The surface of the target covered by the binder was a patch built from helices, a strand and neighbouring loops, where greasy side chains sat close to charged and polar ones. The target was a GCN5-related N-acetyltransferase from Bacillota, a member of a family that transfers acetyl groups from acetyl-coenzyme A. The binder was a nanobody. All structures and outcomes reported here were computed, not measured.

Target sequence: MKFEYLVEDQKYIPLIATWLHKEFVENFKPGISLENVVQKLYSHKKLEFPITIIAKEGDQCIGTVSLFENDFKGMKVKPWLASLIVDKQHRGTGIGKGLINEITNVALNMGYKKLYLRTEHAAEYYKKLGWLFIDKRTDDSGIETELFSKEIN
Starting nanobody sequence: QVQLQESGGGLVQAGGSLRLSCATSTHLSNLKVMAWFRQAPGKEREFVAVLWLEVSYTDYANSVKNRFTISRDNAKNTVYLQMNSLKPEDTAVYYCAASREYVKGWTASNFDNWGQGTQVTVSS

Residues were numbered sequentially along each chain, not by an antibody scheme. In the starting model, the binder's CDR2 lay against the target's helices: W52 and Y57 rested on P14, Y57 also met K11, and E54 and V55 lay against L34. The S56 backbone hydrogen-bonded to E35. From CDR3, Y102 met T18, K104 reached L15, Q60, C61, D87 and Q89, W106 covered K11, T107 held D59, and N110 hydrogen-bonded to Q60. The starting design was the first parent sequence.

## Mutant 1: position 54

The substitution was E to M at position 54, in CDR2. In the parent sequence, E54 lay against the target's L34. Engineered into the parent sequence, the substitution was predicted to loosen binding to the target by a large margin, so the parent sequence was kept. The model gave no reliable placement for M54. Since M is greasy, like L34, the contacts did not explain the loss; the missing negative charge may have mattered.

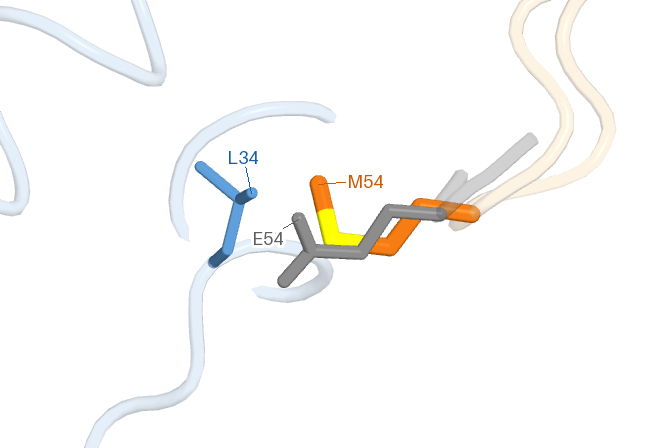
Substitution of E (gray) by M (orange) at binder position 54, with target residue L34 in blue. Throughout, dashed lines are the polar contacts of just the one model drawn; the text goes by what most predictions agree on, which may be fewer bonds.

## Mutant 2: positions 54 and 107

This mutant combined E to W at position 54 with T to E at position 107, in CDR3. E54 lay against L34, while T107 packed against D59 and hydrogen-bonded to it through both backbone and side chain. With both substitutions applied, binding to the target was presumably much reduced, and the parent sequence stayed in place. Neither new side chain was positioned dependably. E107 would have set a negative charge near that of D59, a possible cause, but W54 could equally have been responsible.

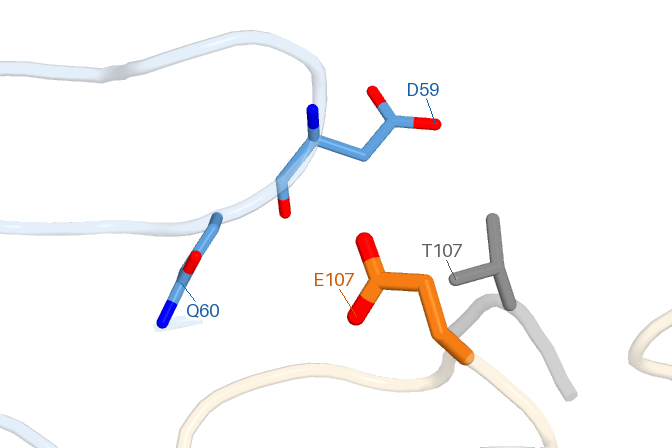
Substitution of T by E at binder position 107, shown with target residues D59 and Q60.

## Mutant 3: positions 54 and 105

The substitutions were E to Y at position 54 and G to R at position 105, in CDR3. E54 again lay against L34, and G105 only grazed D59. Relative to the parent sequence, the predicted affinity of this mutant for the target was far lower, and it was not carried forward. The new side chains had no trustworthy position in the model. A positive R near the negative D59 might have been expected to help, so the contacts left the result unexplained.

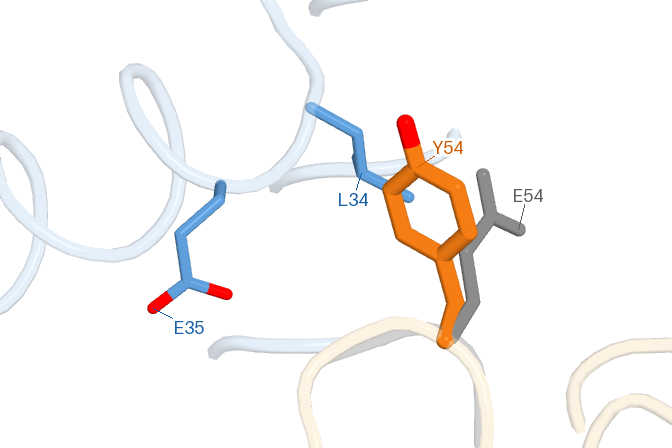
Substitution of E by Y at binder position 54, laid onto the parent pose near target residues L34 and E35.

## Mutant 4: positions 57 and 103

Here Y to F at position 57, in CDR2, was paired with V to M at position 103, in CDR3. Y57 packed against K11 and P14, and V103 made slight contact with L15. The pair left the binder's predicted hold on the target looser than that of the parent sequence, which was retained. No dependable contacts could be read for F57 or M103. F keeps the aromatic ring of Y, and M is greasy like V, so the contacts offered no clear reason.

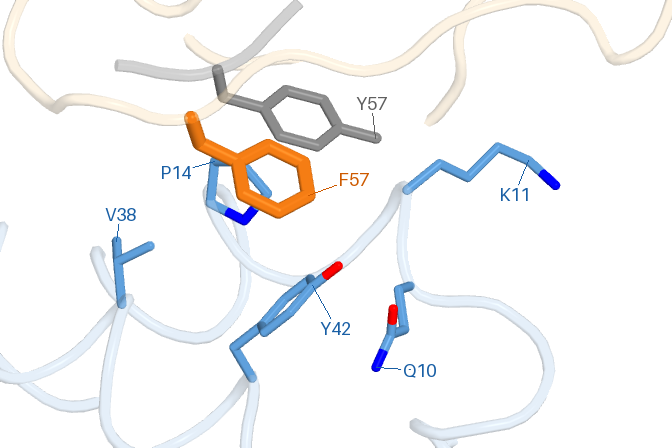
Substitution of Y by F at binder position 57, with target residues K11, P14 and Y42 among those drawn.

## Mutant 5: position 103

The single substitution was V to E at position 103, where V103 lightly touched L15. Engineered into the parent sequence, it was predicted to loosen binding to the target severely, and the parent sequence remained unchanged. E103 had no well-defined position. A charged side chain suits a greasy neighbour such as L15 poorly, which may have contributed. That reasoning would not cover the uncharged M tried at this position in the previous pair.

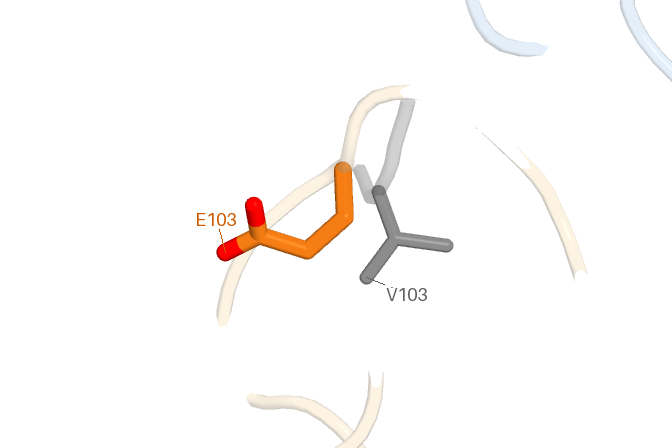
Substitution of V by E at binder position 103, with no target residue close enough to be drawn.

## Mutant 6: positions 54 and 107

This mutant joined E to Y at position 54 with T to N at position 107. E54 lay against L34, and T107 held D59 through packing and hydrogen bonds from its backbone and side chain. With the pair applied, binding to the target was presumably far weaker, so the parent sequence was kept. The model was unsure where either replacement sat. N is polar and could in principle hydrogen-bond as T does, so the contacts did not account for the drop or show which substitution caused it.

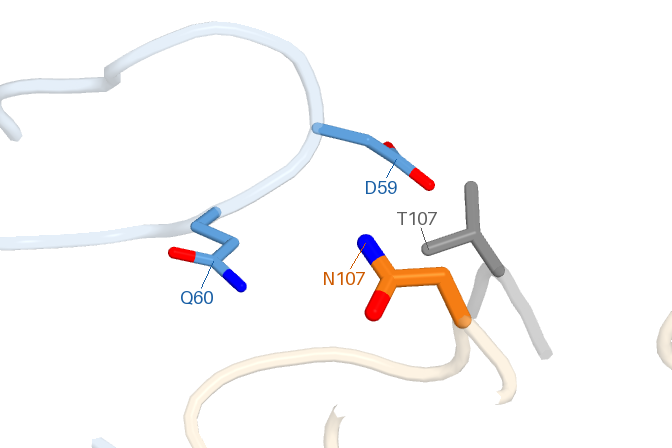
Substitution of T by N at binder position 107, shown with target residues D59 and Q60.

## Mutant 7: position 104

The substitution was K to N at position 104, in CDR3. K104 packed against L15, Q60 and D87, formed a salt bridge with D87, hydrogen-bonded to Q89, and paired backbone to backbone with C61. Relative to the parent sequence, the predicted affinity of the binder for the target was raised by a large margin, and this mutant became the new parent sequence. N104 packed against L15, Q60 and C61, and its side chain hydrogen-bonded to the C61 backbone. The salt bridge was gone, as were the T107 backbone bond and packing to D59 and the N110 bond to Q60. The gain was therefore not a matter of more contacts; one possible reason is that a charged side chain was costly to bury here.

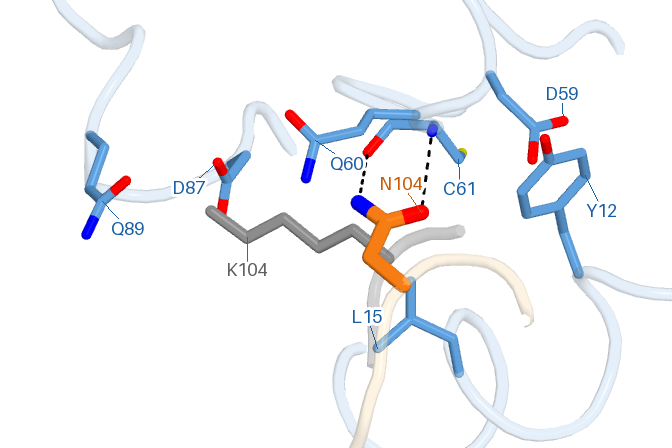
Substitution of K by N at binder position 104, with target residues L15, Q60, C61 and D87 among those drawn.

## Mutant 8: positions 55 and 102

The substitutions were V to Y at position 55, in CDR2, and Y to F at position 102, in CDR3. V55 packed against L34, E35 and V38, and Y102 against T18. The pair left the binder's predicted hold on the target much looser than that of the parent sequence, and was dropped. Neither side chain was placed with confidence. Y is much larger than V and may not have fitted among those three residues, though F102 could not be excluded as a cause.

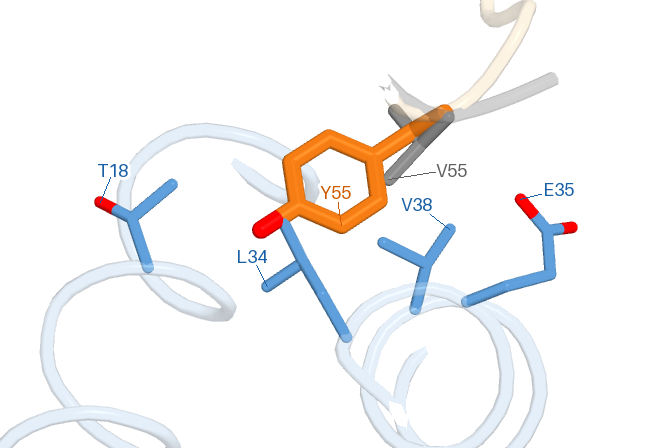
Substitution of V by Y at binder position 55, laid onto the parent pose near target residues L34, E35 and V38.

## Mutant 9: position 55

The substitution was V to A at position 55, where V55 packed against L34, E35 and V38. Engineered into the parent sequence, it was predicted to loosen binding to the target markedly, and the parent sequence was retained. A55 had no dependable pose. A is smaller than V and would have filled less of the space beside L34 and V38, a likely reason for the loss.

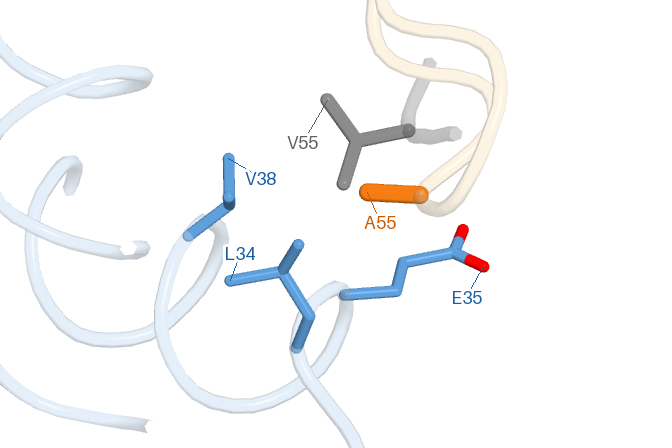
Substitution of V by A at binder position 55, shown with target residues L34, E35 and V38.

## Mutant 10: positions 56 and 108

This mutant combined S to P at position 56, in CDR2, with A to E at position 108, in CDR3. The S56 backbone hydrogen-bonded to E35, whereas A108 had no lasting contact with the target. With both substitutions applied, binding to the target was presumably reduced, and the parent sequence stayed in place. P56 packed against E35 without the hydrogen bond, and E108 still made no steady contact. The lost bond may have contributed, but the two substitutions were not separated.

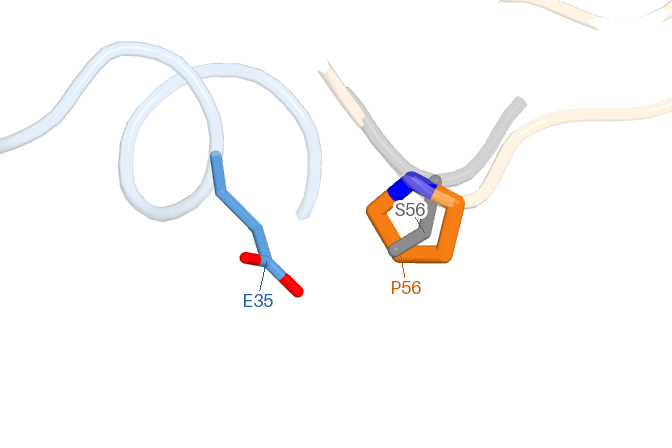
Substitution of S by P at binder position 56, shown with target residue E35.

## Mutant 11: positions 54 and 56

The substitutions were E to R at position 54 and S to G at position 56. E54 lay against L34, and the S56 backbone hydrogen-bonded to E35. Relative to the parent sequence, the predicted affinity of this mutant for the target was greatly lowered, so it was set aside. Neither residue had a settled position. R54 reversed the charge of E54, which may have mattered, but G56 changed at the same time.

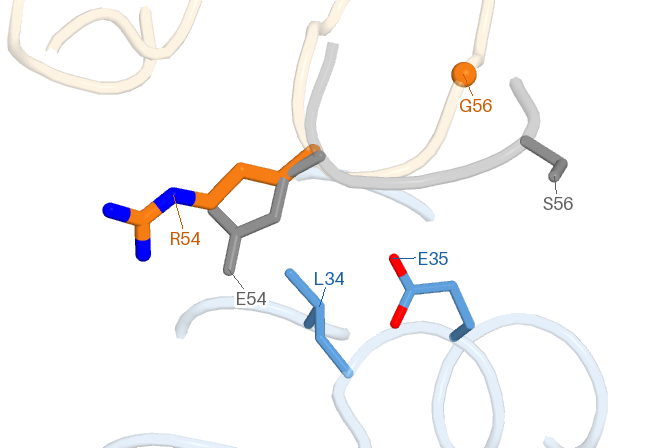
Substitutions of E by R at binder position 54 and S by G at position 56, shown with target residues L34 and E35.

## Mutant 12: positions 57 and 106

Here Y to W at position 57 was paired with W to Y at position 106, in CDR3. Y57 packed against P14 and Y42, and W106 against K11. The pair left the binder's predicted hold on the target tighter than that of the parent sequence, and this mutant became the new parent sequence. W57 packed against K11, P14 and Y42 and hydrogen-bonded to Y42. Y106 kept its packing on K11 and added a side-chain hydrogen bond to the K11 backbone, while the S56 backbone bond to E35 disappeared. The larger aromatic surface of W57 may have helped, but the credit could not be divided.

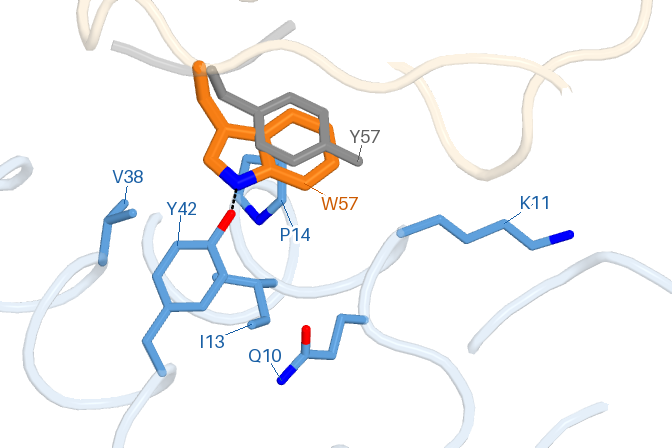
Substitution of Y by W at binder position 57, with target residues K11, P14 and Y42 among those drawn.

## Mutant 13: positions 57 and 104

The substitutions were W to A at position 57 and N to M at position 104. W57 packed against K11, P14 and Y42 and hydrogen-bonded to Y42; N104 packed against L15, Q60 and C61 and hydrogen-bonded to the C61 backbone. Engineered into the parent sequence, the pair was predicted to loosen binding to the target drastically, and the parent sequence was kept. The model supported no firm contacts for either replacement. A57 lacked an aromatic ring to cover P14, a plausible reason, though M104 may have shared the blame.

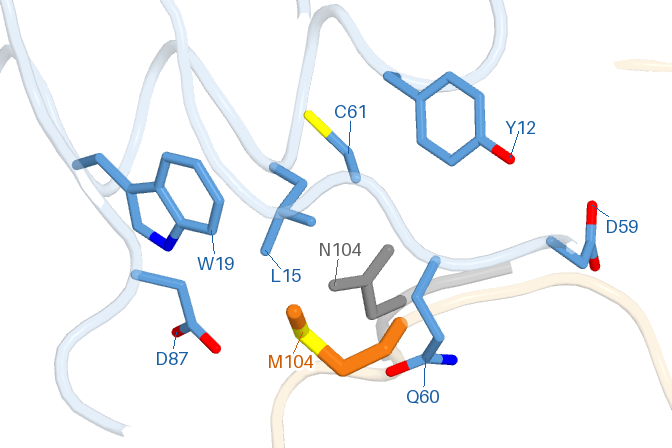
Substitution of N by M at binder position 104, laid onto the parent pose near target residues L15, W19, Q60 and C61.

## Mutant 14: positions 102 and 104

This mutant combined Y to P at position 102 with N to L at position 104. Y102 packed against T18, and N104 touched L15, Q60 and C61, with its side chain hydrogen-bonded to the C61 backbone. With both substitutions applied, binding to the target was presumably enhanced, and this mutant became the new parent sequence. P102 still met T18. L104 packed against L15, W19, Q60 and D87 and paired backbone to backbone with C61. Y106 and T107 gained hydrogen bonds to D59, while W57 lost its packing on Y42. Greasy L104 suited L15 and W19, a likely contribution, although P102 was not tested alone.

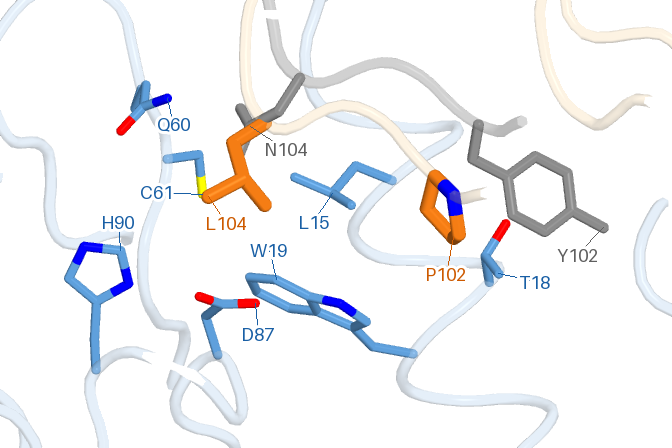
Substitutions of Y by P at binder position 102 and N by L at position 104, with target residues L15, T18, W19 and C61 among those drawn.

## Mutant 15: positions 52 and 55

The substitutions were W to R at position 52 and V to L at position 55, both in CDR2. W52 packed against P14 and L15, and V55 against L34, E35 and V38. Relative to the parent sequence, the predicted affinity of this mutant for the target was far lower, and the parent sequence remained in place. Neither replacement was located reliably. R52 gave up the broad aromatic surface facing P14 and L15, which may have hurt, but L55 could also have contributed.

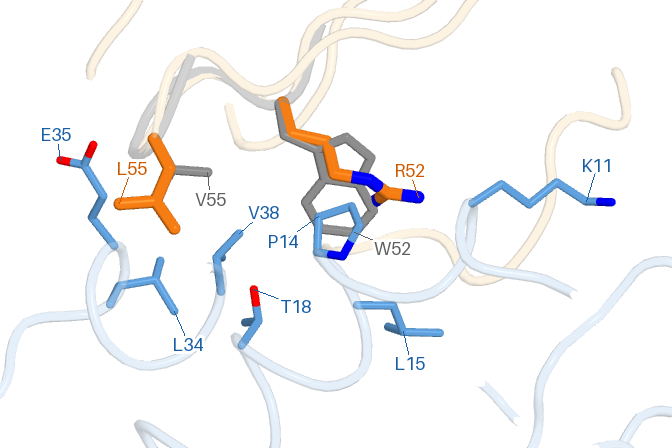
Substitutions of W by R at binder position 52 and V by L at position 55, laid onto the parent pose near target residues P14, L15, L34 and V38.

## Mutant 16: positions 52 and 106

This mutant paired W to V at position 52 with Y to R at position 106. W52 packed against P14 and L15. Y106 packed against K11, and formed hydrogen bonds from its side chain to the K11 backbone and from its own backbone to D59. The pair left the binder's predicted hold on the target far looser than that of the parent sequence, which was retained. Neither new residue had a credible pose. R106 would have brought a positive charge towards that of K11, a possible cause that could not be separated from the loss of W52.

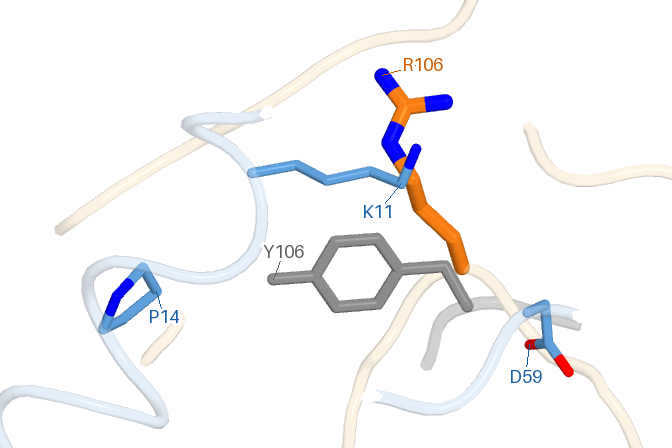
Substitution of Y by R at binder position 106, laid onto the parent pose near target residues K11, P14 and D59.

## Final design

The best design overall was mutant 14, predicted to bind far better than the starting nanobody, with a confidently modelled interface. It differed from the start by Y to W at position 57, Y to P at position 102, K to L at position 104 and W to Y at position 106.

Final nanobody sequence: QVQLQESGGGLVQAGGSLRLSCATSTHLSNLKVMAWFRQAPGKEREFVAVLWLEVSWTDYANSVKNRFTISRDNAKNTVYLQMNSLKPEDTAVYYCAASREPVLGYTASNFDNWGQGTQVTVSS

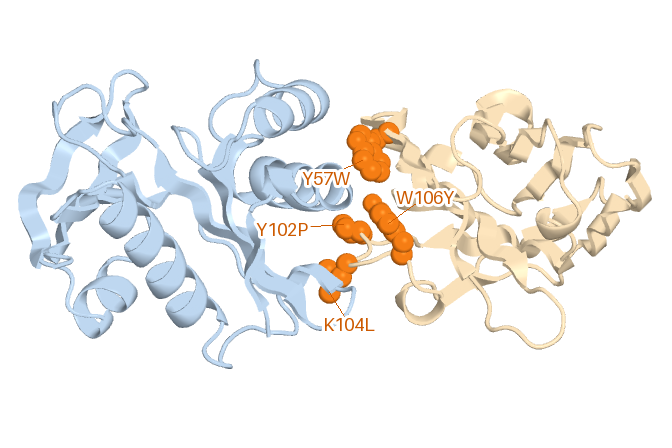
The whole final complex, with the target in pale blue, the binder in pale orange and the side chains that differ from the start as orange spheres.

## What this target wants from a binder

The predictions favored a CDR2 with aromatic side chains at positions 52 and 57, covering P14 and its neighbours K11 and L15. W was the better-supported choice at 57, although it arrived together with Y106. At position 55 they favored V: A alone was predicted to be much worse, and the larger Y and L fell in pairs. E54 was best left alone. M alone was strongly disfavored there, and W, Y and R all failed in combinations, for reasons the contacts did not show.

In CDR3, position 104 carried the clearest gain. An uncharged side chain was favored over K, first N on its own, then L alongside P102, facing L15, Q60 and C61. M104 remained unresolved because it was tried with A57. An aromatic residue at 106 suited K11, whereas R there was part of a poor pair. T107 was worth keeping for D59, though both of its replacements were tested with changes at 54. V103 was sensitive despite its slight contact, and E there was to be avoided. N110, never varied, hydrogen-bonded to D59 and Q60 in the final model.